User: A phenylalanine stands out near the end of a helix in my target, a MIP18 family-like domain-containing protein from Lactobacillaceae. What suits a nanobody aimed at that surface?

Target: MIGEKMSDKEKEIYNALKTVIDPELTVNLVDLGFIYDIQVEDRTAIIKMTLTIMGCPLTELLNKEITTAVTFVPQIEKCKINLVWYPQWTPDKMSRAARLILGIH

Starting nanobody: QVQLQESGGGLVQPGGSLRLSCAASGSISSFDIAGWYRQAPGKQRELVAAIRISGGTSYADSVKGRFTISRDNAKNTVYLQMNSLKPEDTAVYYCTARPYDEPDPYWGQGTQVTVSS

Structure prediction before any mutation:
Amino acid sequence: MIGEKMSDKEKEIYNALKTVIDPELTVNLVDLGFIYDIQVEDRTAIIKMTLTIMGCPLTELLNKEITTAVTFVPQIEKCKINLVWYPQWTPDKMSRAARLILGIH
Amino acid sequence: QVQLQESGGGLVQPGGSLRLSCAASGSISSFDIAGWYRQAPGKQRELVAAIRISGGTSYADSVKGRFTISRDNAKNTVYLQMNSLKPEDTAVYYCTARPYDEPDPYWGQGTQVTVSS
């Protein structure tokens, strides 16, 4: 579960991912609830995440943006993105702030 | 060749403010990502704040609401406005920035920030 049991390094990665903005929704990936899990193995961060639809054309751009953010964290040299479609993303996964920005109640 | 120079550190009382600057010089394009790390004695270096060329920002939980990162692209400079400073903010602050299309970031030499009464 993101937040409550993360190590200090995982928290740094989580916070760095807030720099990555979805260009269509104009909200960062963390607030959108796209980040399901963060693990660190050696100097590699493994990001389990989803998107709103399978085959999203922004996948390659987001991979680059995520990798830039994650490898900016000290002692993280590589980033692996594990894109998953279960559990299915729903608007309920967004933070309250993101729901207000996007007009979702 | 990129060189980063921090400035603006010093001694300040609790509750005070400081503004750190990080000026980039040399042959540099726009930063893809830039930020500030800090290291307190006996602690590991931590990422304090980061800013993307797109404007996206992030902050460590311990500084959110008190620190603001910003950038001035015309001057190739990144700023960290530090308000409501606490003794636990005492550390050496390092600027780091990665130009577009480069895999490794550049680092400054660090500037000391000391918060004590």

Model: That is the target's Phe72, numbering each chain sequentially rather than by an antibody scheme. The starting nanobody surrounds it with CDR and framework residues and also reaches target Thr19, Glu65 and Thr68. All structures and binding effects here are computed, not measured.

User: Is binding worse or better with nanobody Asp32 to Trp, Arg52 to Ser and Asp101 to Gly, one in each CDR?

Model: Better, as predicted, so this variant becomes the current lead. Asp32 hydrogen-bonds to target Thr68 but sits near the like-charged Glu65; tryptophan removes that repulsion and lies across Leu61, Lys64, Glu65 and Thr68. Ser52 trades arginine's salt bridge with Glu65 for a hydrogen bond to the target's Thr19 backbone. Gly101 gives up only a faint contact. No single substitution can take the credit.

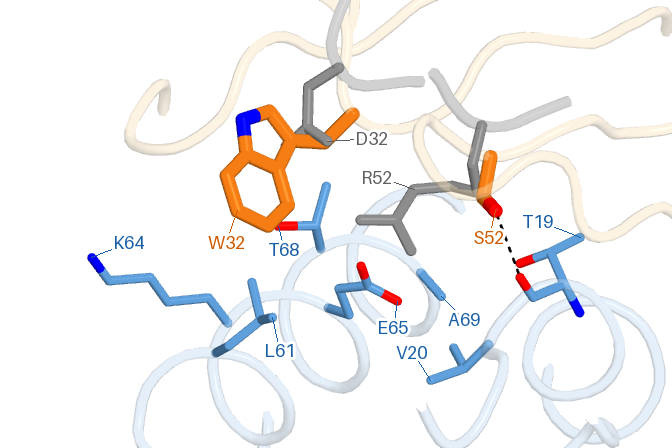
Arg52 to Ser and Asp32 to Trp near Thr19, Leu61, Glu65 and Thr68, with old side chains gray, new ones orange and target residues blue. These views use one predicted model apiece and draw its polar contacts as dashes; the description keeps to bonds found in a majority of the models.

User: Give a verdict on Ile53 to Val and Thr57 to Asn in CDR2, with Tyr100 to Thr in CDR3: tighter, looser or the same?

Model: Looser in the model. Positions 53 and 57 only graze the target either way, while threonine loses Tyr100's contact with target Lys64. That loss may outweigh the hydrogen bonds that nanobody Tyr37 and Arg98 regain.

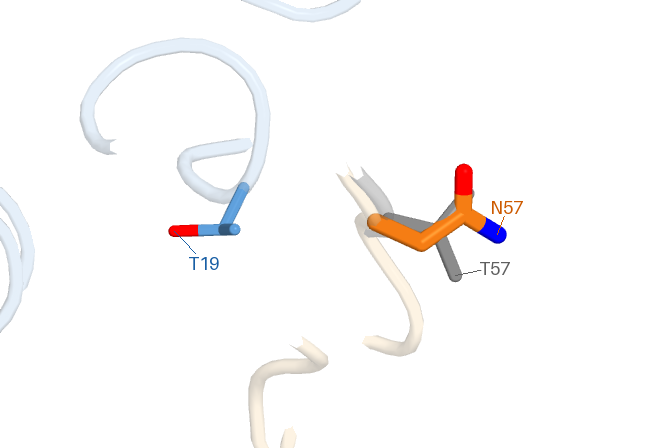
Thr57 to Asn beside target Thr19.

User: Are Ile53 to Tyr, Gly56 to Leu and Ser58 to Gln, all in CDR2, favourable?

Model: No, the prediction is strongly unfavourable, with no reliable binding arrangement. In the current lead, Gly56 skims target Thr19 and Ile21, and Ser58 hydrogen-bonds to the Asn15 backbone. Larger side chains may crowd this close approach.

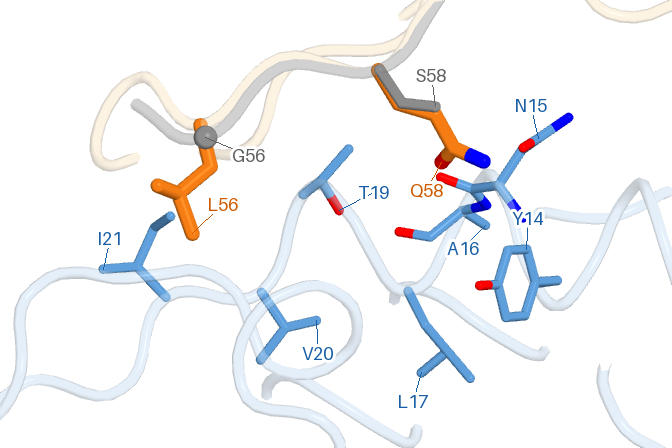
Ser58 to Gln and Gly56 to Leu, overlaid on the lead's pose near target Asn15, Thr19 and Ile21.

User: Worse or better with Ile33 to Glu, Thr57 to Ile and Arg98 to Ser?

Model: Predicted to be far worse, with no dependable placement. Ile33 in CDR1 nestles among target Thr19, Thr68, Ala69 and Phe72, probably a poor home for a charge. Serine is also likely too short to replace Arg98 against Thr68 and Thr71.

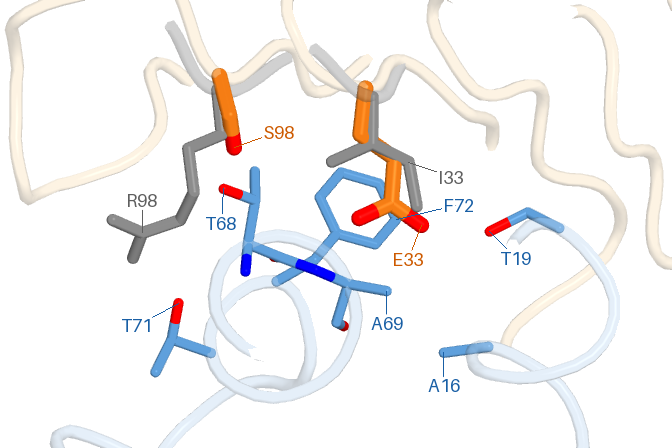
Ile33 to Glu and Arg98 to Ser, overlaid on the lead's pose near target Thr68, Thr71 and Phe72.

User: Your verdict on Ser58 to Lys alone?

Model: Much looser, by prediction, and the complex becomes uncertain. Serine's short hydroxyl reaches the target's Asn15 backbone. Lysine probably cannot fit the same way, and it would bring positive charge near target Lys18.

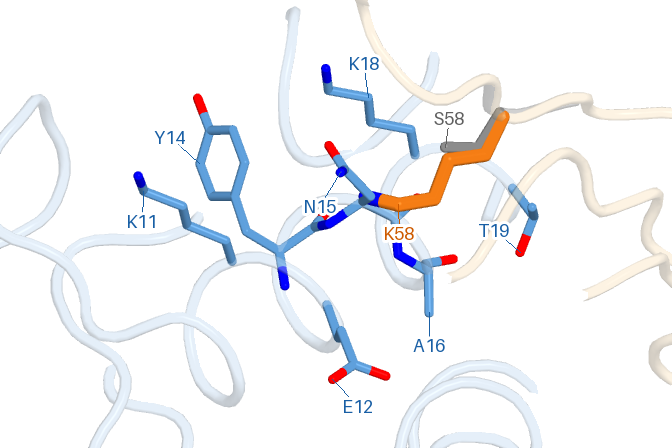
Ser58 to Lys, overlaid on the lead's pose near target Asn15 and Lys18.

User: Is combining Ile33 to Thr, Gly56 to Ala and Ser58 to Lys favourable?

Model: No, it is modelled as very unfavourable, without a convincing docked structure. Threonine offers less nonpolar surface to target Phe72, but Lys58 alone does comparable damage, so the other two cannot be judged here.

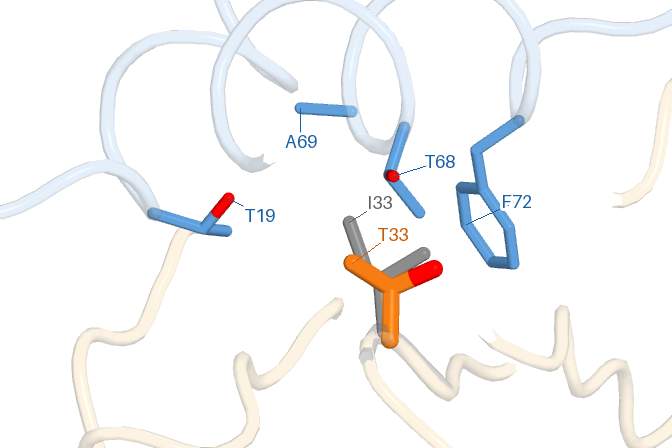
Ile33 to Thr, overlaid on the lead's pose among target Thr19, Thr68, Ala69 and Phe72.

User: Is Gly56 to Gln worse or better?

Model: Far worse in the prediction, which finds no trustworthy fit. Glycine's contact with target Thr19 and Ile21 is faint, so its value may lie in taking up so little room.

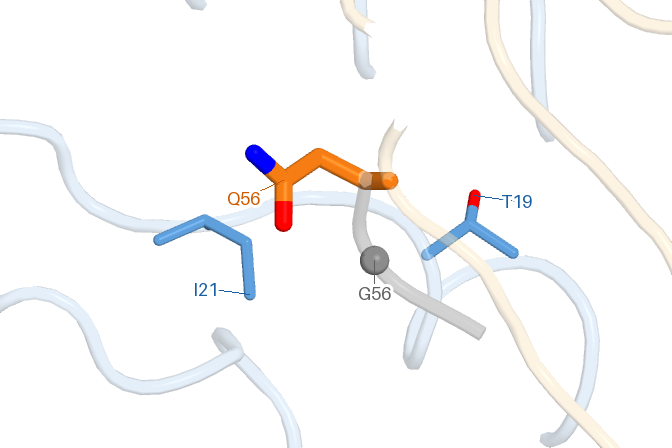
Gly56 to Gln beside target Thr19 and Ile21.

User: Tighter, looser or the same with Ala34 to Val, in CDR1?

Model: About the same, as computed, so the current lead stays. Both side chains merely brush target Phe72, and added contact between nanobody Tyr37 and that ring brings no clear benefit.

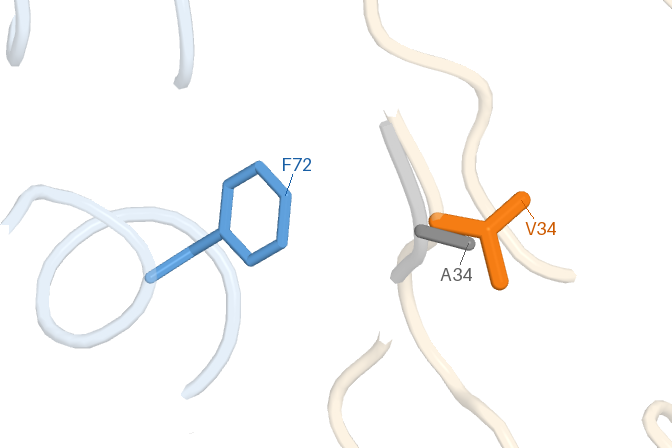
Ala34 to Val beside target Phe72.

User: Is Gly56 to Ala, by itself, favourable?

Model: No, it is predicted to be highly unfavourable. Even a methyl group leaves the nanobody without a settled position. The gap beside target Thr19 and Ile21 may be too narrow, or CDR2 may need a backbone bend that only glycine adopts easily.

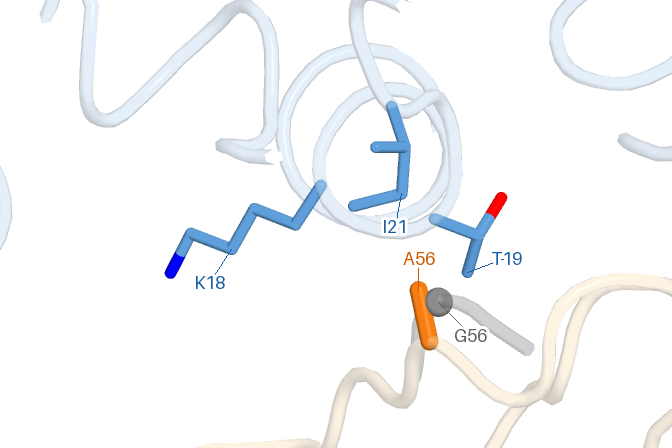
Gly56 to Ala near target Lys18, Thr19 and Ile21.

User: Worse or better with Ser52 to Thr, Thr57 to Ala and, in CDR3, Pro105 to Gln?

Model: Much worse, the model suggests. Thr52 keeps the hydrogen bond to target Thr19, position 57 stays peripheral, and Gln105 gains contact with Phe72 and a hydrogen bond to its backbone. These contacts do not explain the drop.

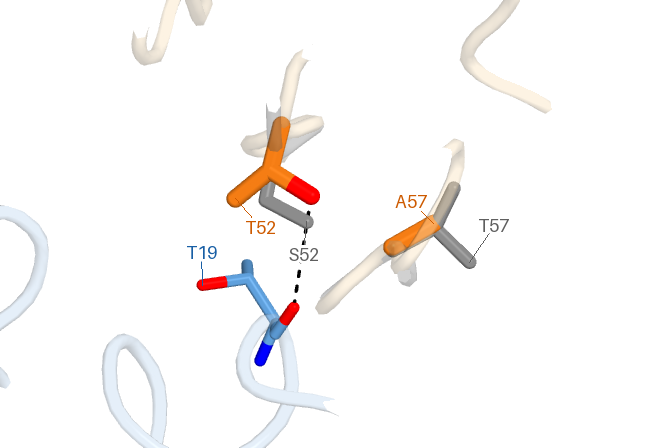
Ser52 to Thr and Thr57 to Ala beside target Thr19.

User: What is the verdict on Ala34 to Leu, Ser52 to Ile and Ser58 to Lys?

Model: Far looser in prediction, with no credible complex. Both hydroxyls that bond to the target backbone, at Thr19 and Asn15, disappear. Lys58 could account for the result by itself.

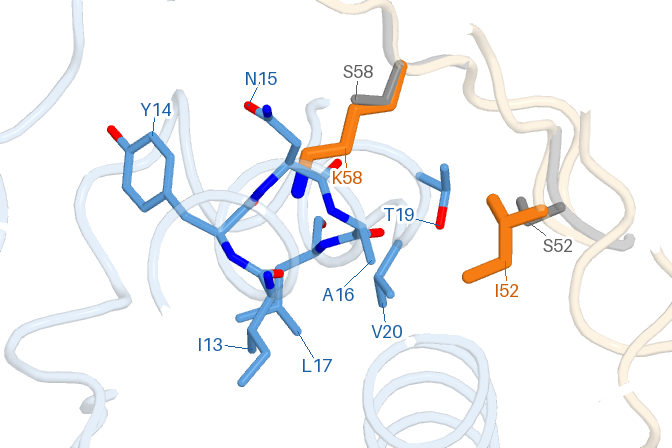
Ser58 to Lys and Ser52 to Ile, overlaid on the lead's pose near target Asn15 and Thr19.

User: Is Ala97 to Asn, in CDR3, favourable?

Model: No, its computed effect is unfavourable. Alanine's light touch on target Phe72 vanishes, and nanobody Tyr100 leaves target Lys64, although Arg98 gains a hydrogen bond to the Thr68 backbone. The larger, polar residue may shift the loop.

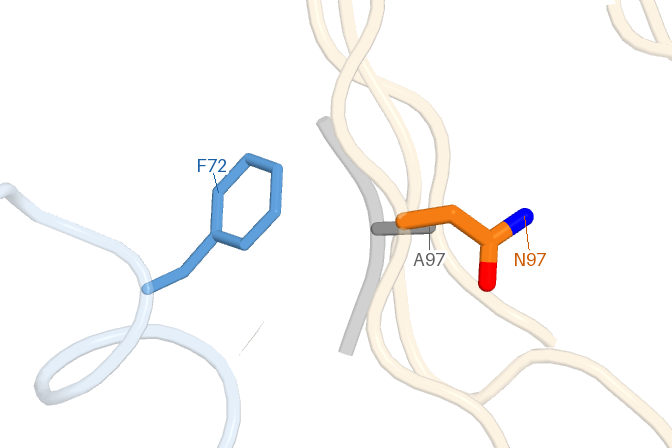
Ala97 to Asn near target Phe72.

User: Is Ile33 to Leu worse or better?

Model: Worse, as modelled. Leucine meets the same target residues, Thr19, Thr68, Ala69 and Phe72, so the contacts give no reason. Isoleucine's branching may simply fit more snugly.

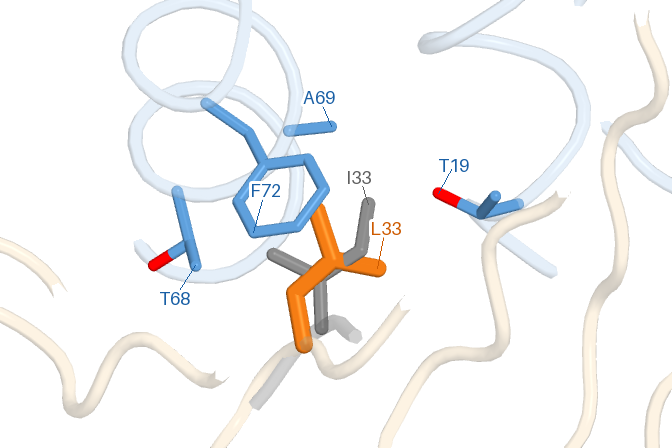
Ile33 to Leu among target Thr19, Thr68, Ala69 and Phe72.

User: And the verdict on Arg98 to Lys?

Model: Tighter, by prediction, making this the current lead. Lysine gives up arginine's hydrogen bond to the target's Thr71 backbone, but still rests against Thr68 and Thr71 and now reaches Phe72. Its slimmer tip may let the hydrocarbon chain settle against the ring.

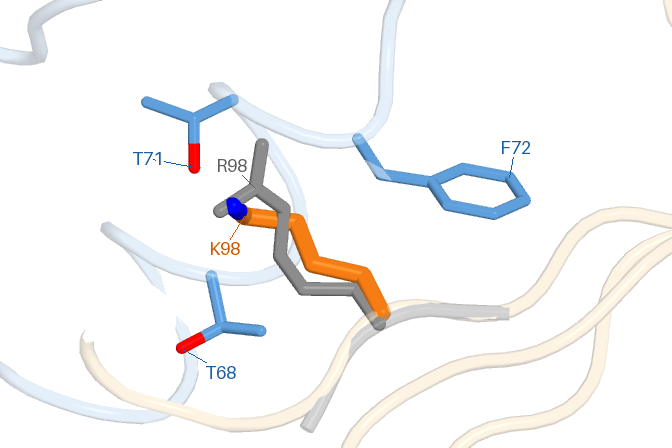
Arg98 to Lys beside target Thr68, Thr71 and Phe72.

User: Are Trp32 to Tyr, Tyr100 to Leu and Pro105 to Gln favourable together?

Model: Yes, they are predicted favourable, and the variant takes over as the current lead. Tyr32 covers less than tryptophan, keeping target Glu65 and Thr68, while Leu100 holds target Lys64 and adds Glu65. Gln105 lies against Phe72 and bonds to its backbone, and nanobody Gly101 gains a backbone hydrogen bond to Thr68. Gln105 also appears in a much poorer variant, so its own worth is unclear.

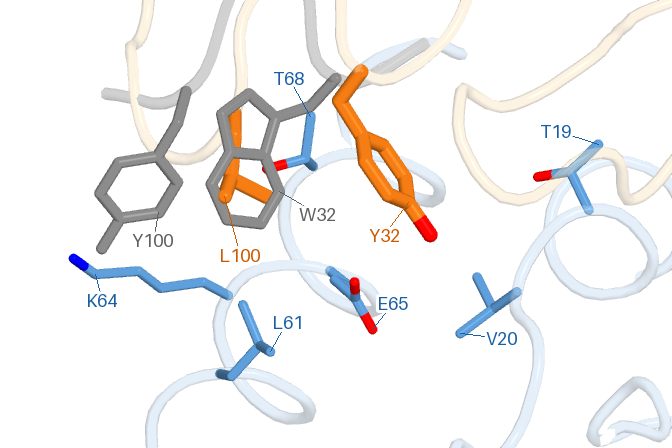
Trp32 to Tyr and Tyr100 to Leu near target Leu61, Lys64, Glu65 and Thr68.

User: Worse or better with Tyr32 to Thr?

Model: Worse in the model. Threonine loses target Glu65 and scarcely reaches Thr68, while nanobody Ser58, Lys98 and Leu100 each lose a contact. The ring seems to steady the wider interface.

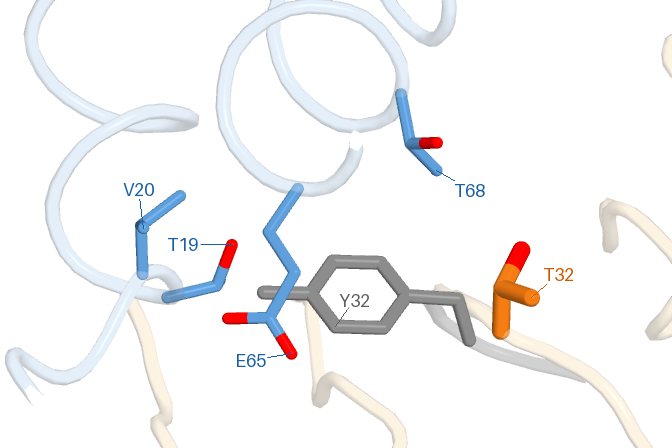
Tyr32 to Thr near target Glu65 and Thr68.

User: Which design comes out best, and what does this target want?

Model: The best carries Tyr32, Ser52, Lys98, Leu100, Gly101 and Gln105. It has a confidently modelled interface and is predicted to bind far better than the start.

Final nanobody: QVQLQESGGGLVQPGGSLRLSCAASGSISSFYIAGWYRQAPGKQRELVAAISISGGTSYADSVKGRFTISRDNAKNTVYLQMNSLKPEDTAVYYCTAKPLGEPDQYWGQGTQVTVSS

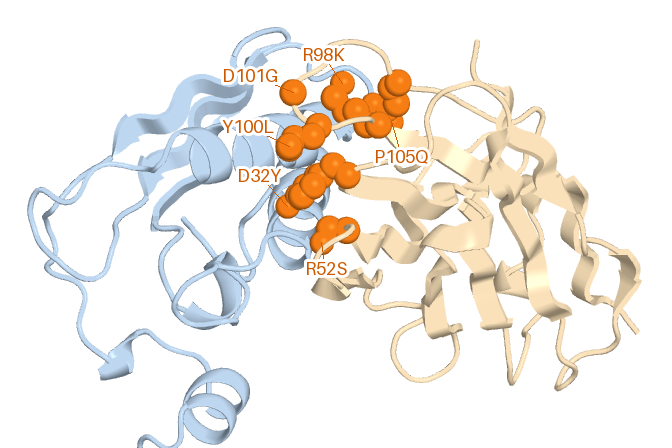
The final complex, with the target pale blue, the nanobody pale orange and side chains that differ from the start as orange spheres.

The predictions favor enclosing target Phe72 with nanobody Ile33, Thr96, Lys98 and Gln105, with isoleucine preferred to leucine and lysine to arginine. Along the target's Lys64 to Thr68 stretch, they favor an aromatic ring at nanobody position 32 and a sizeable hydrophobic side chain at 100. Against target Asn15 to Ile21, they favor a compact CDR2, with serines at 52 and 58 bonding to the backbone and glycine at 56.

They argue against a side chain at 56, lysine at 58, asparagine at 97 and shrinking 32 to threonine. Less certainly, since these changes come only in combinations, they discourage acidic residues at 32 or 33 and larger side chains at 52.